The target is the C2 domain of Ferlin 2 from Toxoplasma gondii.

Target sequence: RKAVIDTNQVVEREAGSRLYHVYVTAYRVEDLPRSSKGARDPFVTCEFAGCKLKSTQARGCCSHTFNECFRFPVVTPLPEDAILIKIWDWNFMKADELIAVGRISFSELRTRQMVPRWF

Starting nanobody, numbered sequentially along the chain: QVQLQESGGGLVQPGGSLRLSCAASGRLTDNTDYSWFRQAPGKEREFVATAYSDGGSTFYADSVQGRFTVSRDNAKNTVYLQMNSLKPEDTAVYYCAIKELDRDFTSNFYWGQGTQVTVSS

Every structure and every effect on binding described here came from computation, and none from experiment.

We begin in the binder's CDR3 with Ser107Leu, which seemed to hurt predicted binding. The serine had only grazed target Lys94, Ala95 and Asp96, and the leucine variant could not be placed reliably on the target. A bulky hydrocarbon may have been a poor neighbor for this largely charged loop.

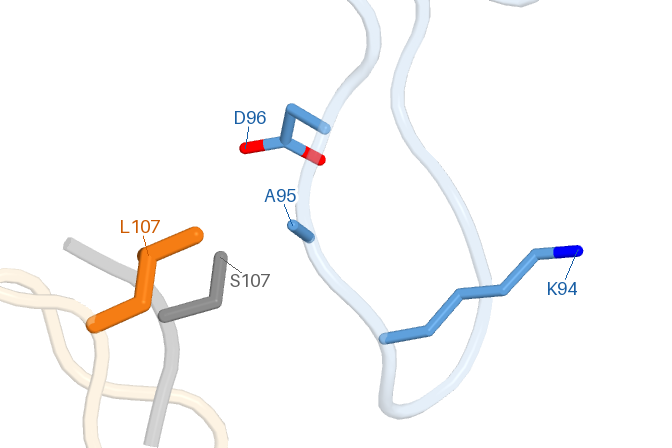
Ser107Leu beside target Lys94, Ala95 and Asp96, with the old side chain gray, the new one orange and target residues blue. These views use one predicted model apiece and draw its polar contacts as dashes; the description keeps to bonds found in a majority of the models.

The model suggested that Lys99Glu, also in CDR3, left affinity lower than before. The lysine had packed against target Trp90 and Met93, hydrogen-bonded to the backbone of Asn91 and Lys94, and formed a salt bridge with Asp96. The variant had no dependable pose, but glutamate cannot donate those hydrogen bonds and would probably repel Asp96.

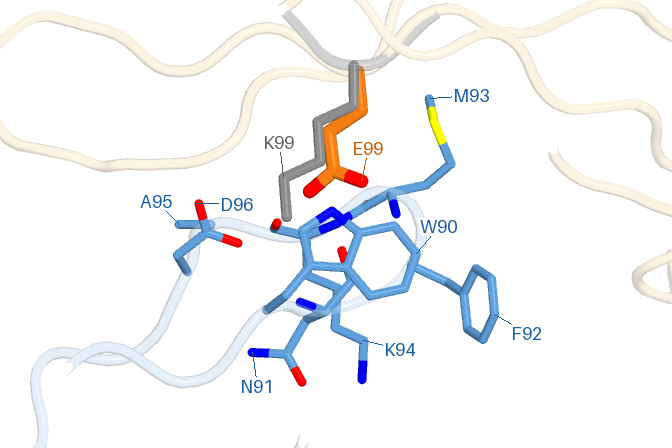
Lys99Glu laid onto the parent's pose, with target Trp90, Asn91, Met93, Lys94 and Asp96.

As far as predicted binding went, Asp33Gly in CDR1 was detrimental. The aspartate had made a hydrogen bond to target Trp90, and the variant's position was uncertain. Glycine has no side chain to offer such a bond, and it may also have loosened the loop.

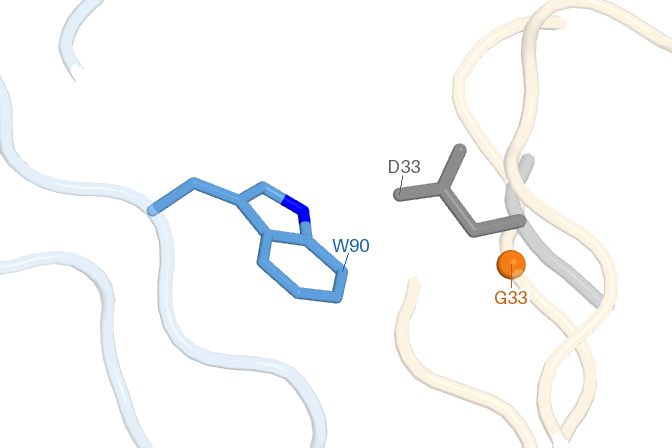
Asp33Gly near target Trp90.

With Phe109Tyr in CDR3, computed binding was down against the parent sequence, the best design up to that point. The phenylalanine had rested on target Met93 and Lys94, while the tyrosine variant found no convincing pose. Burying a hydroxyl without a partner is costly, which is one possible explanation.

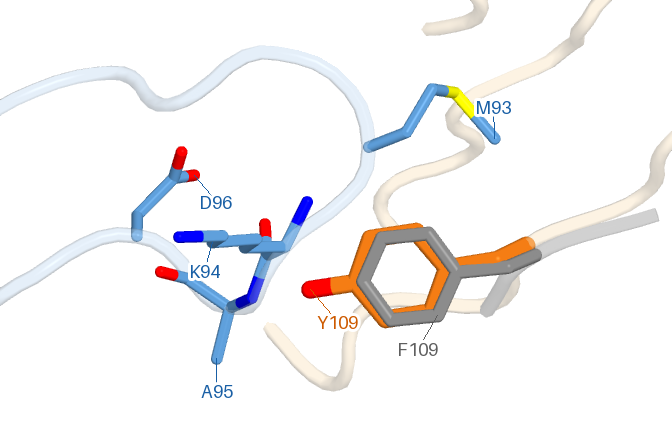
Phe109Tyr with target Met93, Lys94, Ala95 and Asp96.

Tyr52Phe, in CDR2, seemed not to matter for predicted binding. The tyrosine had lain against target Arg59 and Trp90. The variant's placement was unreliable, so we can only tentatively infer that the hydroxyl contributed little.

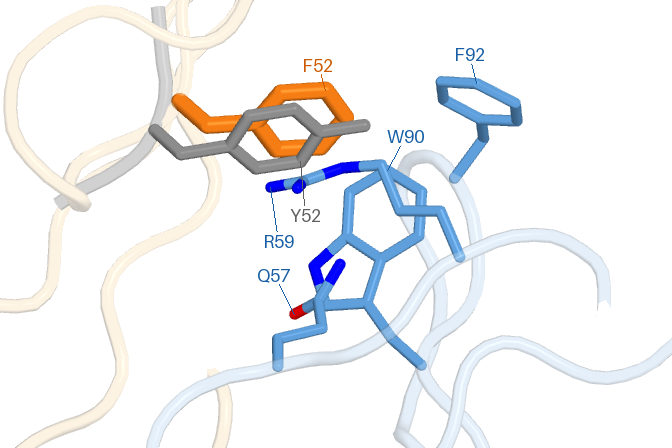
Tyr52Phe with target Gln57, Arg59, Trp90 and Phe92.

The model put affinity after Asn31Asp about where it had been. This CDR1 asparagine had just brushed target Lys54. A negative charge might have paired with that lysine, but no benefit emerged, and the variant's pose was too uncertain to say why.

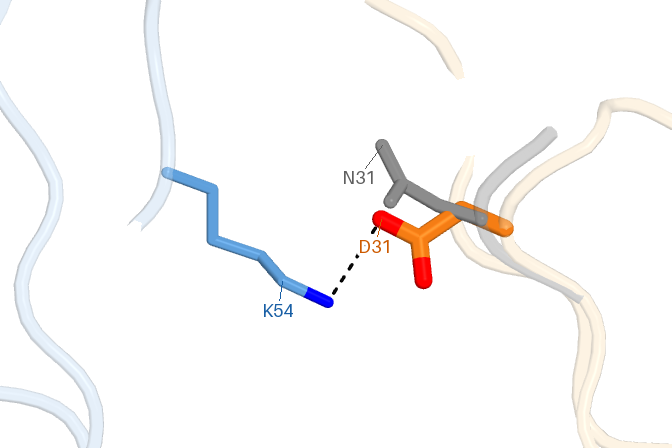
Asn31Asp near target Lys54.

For predicted binding, Phe59Glu in CDR2 was strongly beneficial, and this variant became the parent sequence. Neither the phenylalanine nor the glutamate held a steady contact with the target at this stage, so the contacts did not explain the gain. Conceivably, the added negative charge suited a target surface rich in lysine and arginine.

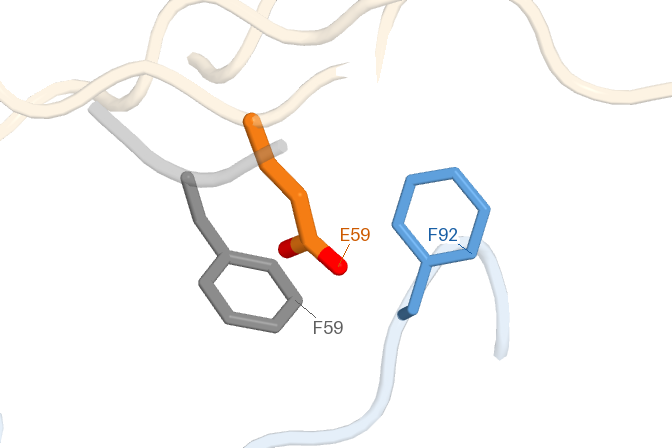
Phe59Glu near target Phe92.

Ser107Asn brought computed binding up, and it too was carried forward. Where serine had merely skimmed the target loop, asparagine packed against Ala95 and hydrogen-bonded to both the backbone and the side chain of Asp96. Its amide apparently supplied the reach that serine lacked and the polarity that leucine lacked.

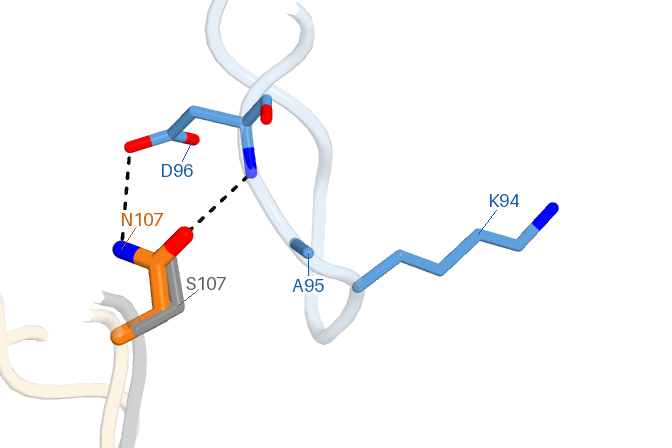
Ser107Asn with target Lys94, Ala95 and Asp96.

Asn107His appeared to hurt predicted binding badly. Histidine kept both kinds of hydrogen bond to target Asp96 and packed against Ala95 and Asp96. Elsewhere, binder Phe105 gained contact with target Glu47, but binder Asp104 lost its salt bridge to target Lys52. The larger ring may have shifted CDR3, though the contacts hardly accounted for so large a drop.

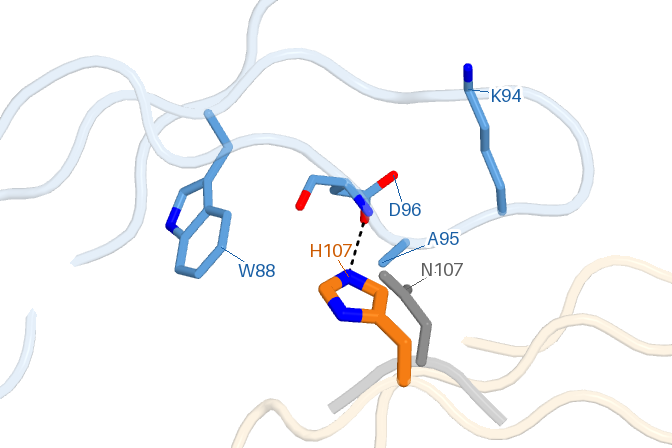
Asn107His with target Trp88, Lys94, Ala95 and Asp96.

Phe109Tyr was then tried on the improved parent sequence, and the model suggested that it left affinity far lower. Again, a phenylalanine packed against target Met93 and Lys94 gave way to a variant with no trustworthy pose. Seeing this in two backgrounds strengthened the inference that the site had no place for the hydroxyl.

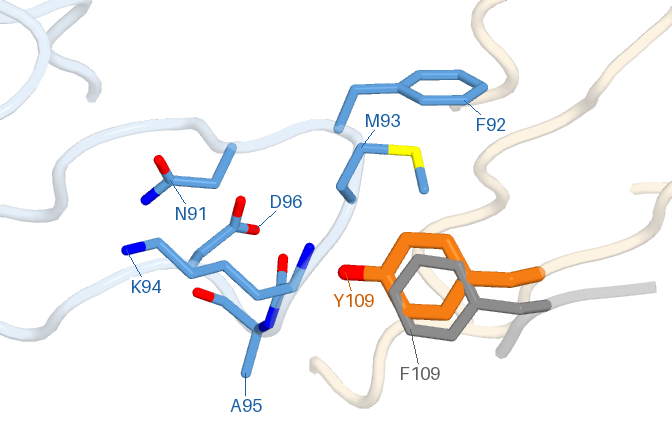
Phe109Tyr in the newer background, with the target loop from Asn91 to Asp96.

In terms of modelled binding, Phe105Asn in CDR3 was highly detrimental. The ring had covered target Thr45, Lys52, Leu53 and Lys54, and without it the binder could not be positioned with confidence. Lysines offer long hydrocarbon stems as well as charges, and a small amide probably could not cover this strand surface as the ring had.

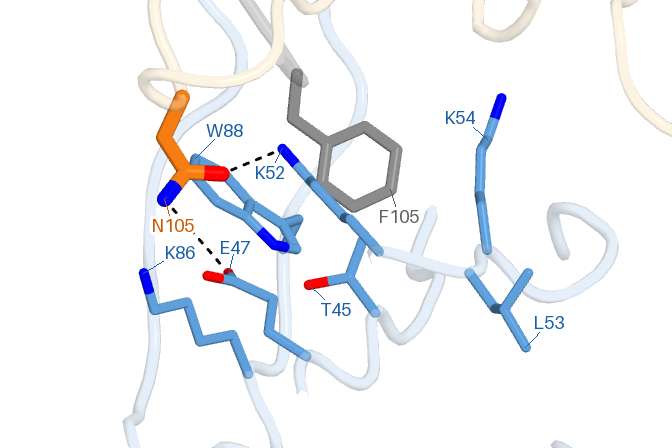
Phe105Asn with target Thr45, Glu47, Lys52, Leu53 and Lys54.

With Tyr52Ile, predicted binding went up, giving a new parent sequence. Isoleucine kept the packing against target Trp90 and gave up the contact with Arg59. Meanwhile, binder Asp54 came to rest against target Gln57, and binder Phe105 against target Glu47. Since phenylalanine had made little difference earlier, the gain plausibly came from a compact, branched side chain letting the surfaces settle together, rather than from losing the hydroxyl.

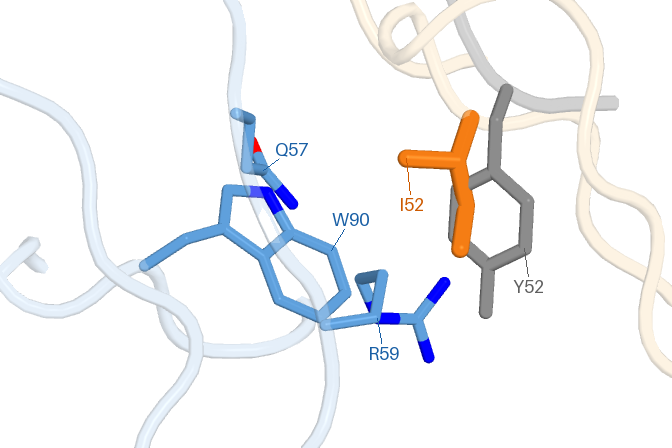
Tyr52Ile with target Gln57, Arg59 and Trp90.

Leu101Asp, in CDR3, seemed to damage predicted binding severely. Leucine had packed against target Phe43 and Lys54. Aspartate lost those contacts and sat close to the like charge of target Asp96, while binder Asp54 lost its salt bridge to target Arg59. Both the missing packing and the repulsion probably counted against it.

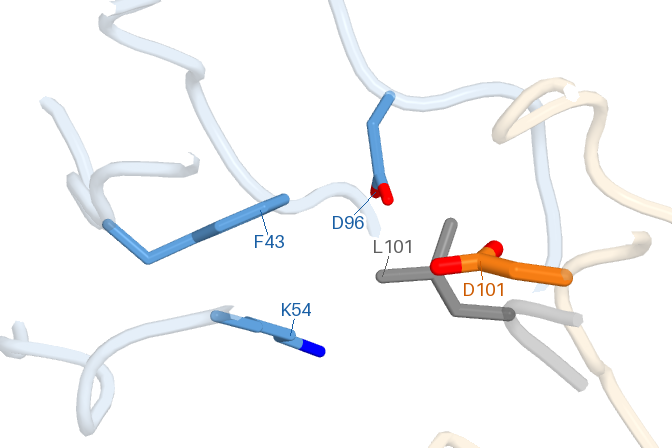
Leu101Asp with target Phe43, Lys54 and Asp96.

The model suggested that Leu101Val also left affinity far below that of the parent sequence. Valine no longer packed against target Phe43 or Lys54 and only grazed Asp96, and binder Asn107 lost a hydrogen bond to that aspartate. Because valine is uncharged, the two replacements together implied that this position needed leucine's reach as well as its hydrophobicity.

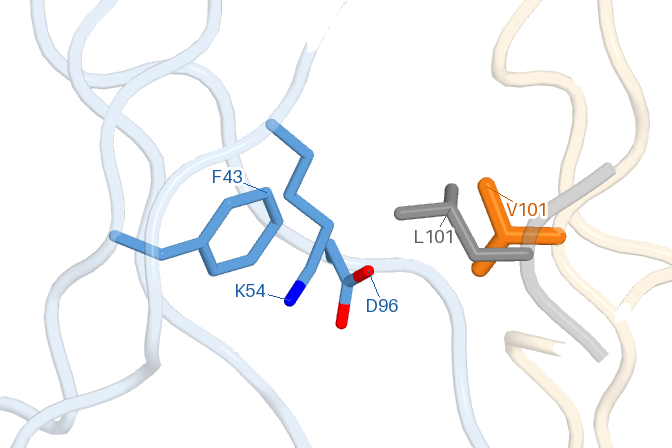
Leu101Val with target Phe43, Lys54 and Asp96.

As far as computed binding went, Arg103Val in CDR3 was neutral. Arginine and valine each made only glancing contact with target Lys52, suggesting that this position lay at the rim of the interface. Binder Phe105 lost its contact with target Glu47 at no evident cost.

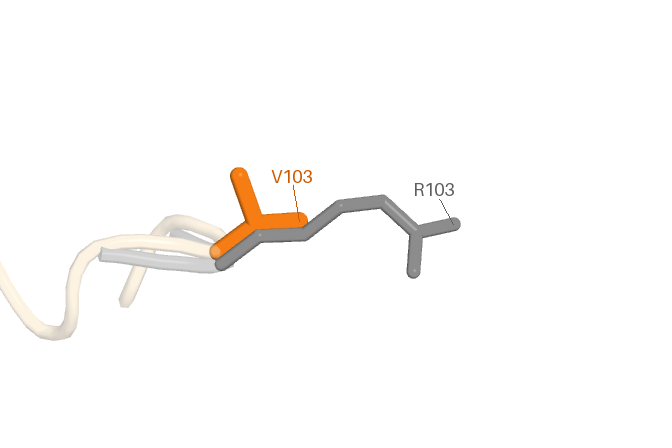
Arg103Val, with no target residue close enough to be drawn.

With Arg103Tyr, predicted binding was flat against the parent sequence, which kept its arginine. Tyrosine likewise just brushed target Lys52, and binder Phe105 again left target Glu47. Charged, branched and aromatic side chains fared alike here, presumably because none really engaged the target.

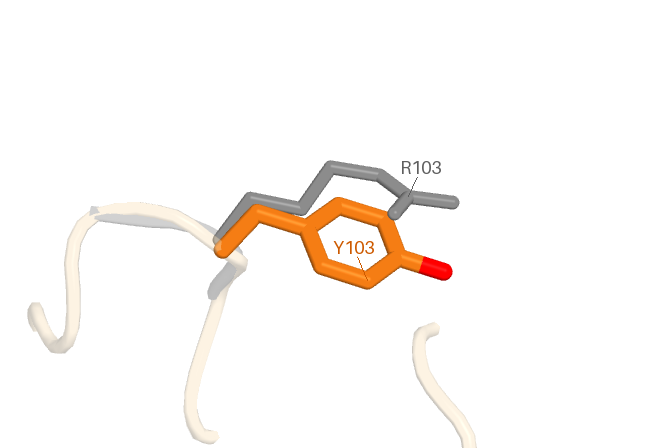
Arg103Tyr, with no target residue near enough to appear.

Asn107Pro seemed to hurt predicted binding. Proline still packed against target Ala95 but, having no hydrogen-bond donor, lost the bonds to Asp96. Binder Leu101 also came off target Phe43, and binder Phe105 off target Glu47. Yet histidine had kept those bonds and caused a larger drop, so asparagine's advantage probably lay in its fit as well as its hydrogen bonding.

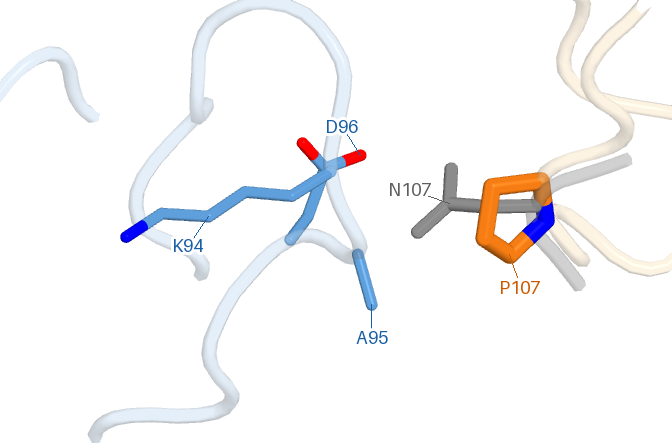
Asn107Pro with target Lys94, Ala95 and Asp96.

The best design overall was therefore Tyr52Ile/Phe59Glu/Ser107Asn: QVQLQESGGGLVQPGGSLRLSCAASGRLTDNTDYSWFRQAPGKEREFVATAISDGGSTEYADSVQGRFTVSRDNAKNTVYLQMNSLKPEDTAVYYCAIKELDRDFTNNFYWGQGTQVTVSS

It was predicted to bind far better than the starting nanobody, with moderate confidence in the modelled interface. In this complex, binder Glu59 did form a salt bridge with target Arg59, a possible reason for its benefit, although that contact had not been steady when the replacement was first made.

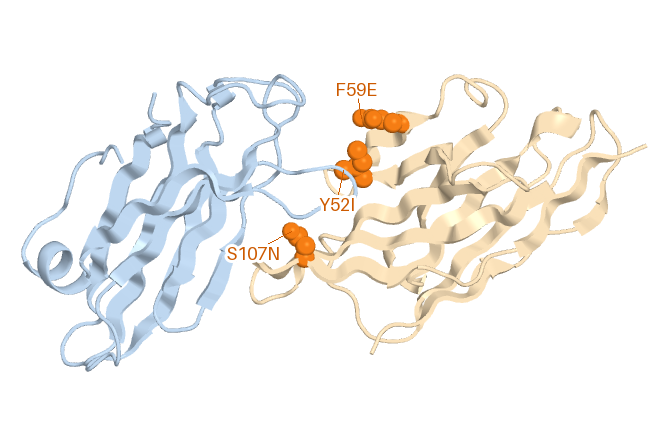
The whole final complex, with the target pale blue, the binder pale orange and the side chains that differ from the start as orange spheres.

So what did this target want from a binder? The predictions favored a hydrophobic cradle for the target loop bearing Trp90, Phe92 and Met93. The binder provided it through a compact isoleucine at 52, phenylalanine at 109, and the untested framework residues Phe37, Phe47 and Trp111. On the target's strands, they favored a broad ring at binder position 105 and leucine's full reach at 101.

Around that packing, the predictions favored well-matched polar groups. Binder Lys99 and Asn107 engaged target Asp96 and the loop's backbone, and binder Asp33 bonded to target Trp90. Acidic residues at binder positions 54 and 59 paired with target Arg59, and one at 104 with target Lys52, though of these only 59 was varied. Binder position 103 tolerated both replacements tried, and 31 appeared to tolerate aspartate.

What the predictions disfavored was an acid at binder position 99 or 101, near target Asp96, smaller side chains at 33, 101 or 105, a hydroxyl on the ring at 109, and leucine, histidine or proline at 107.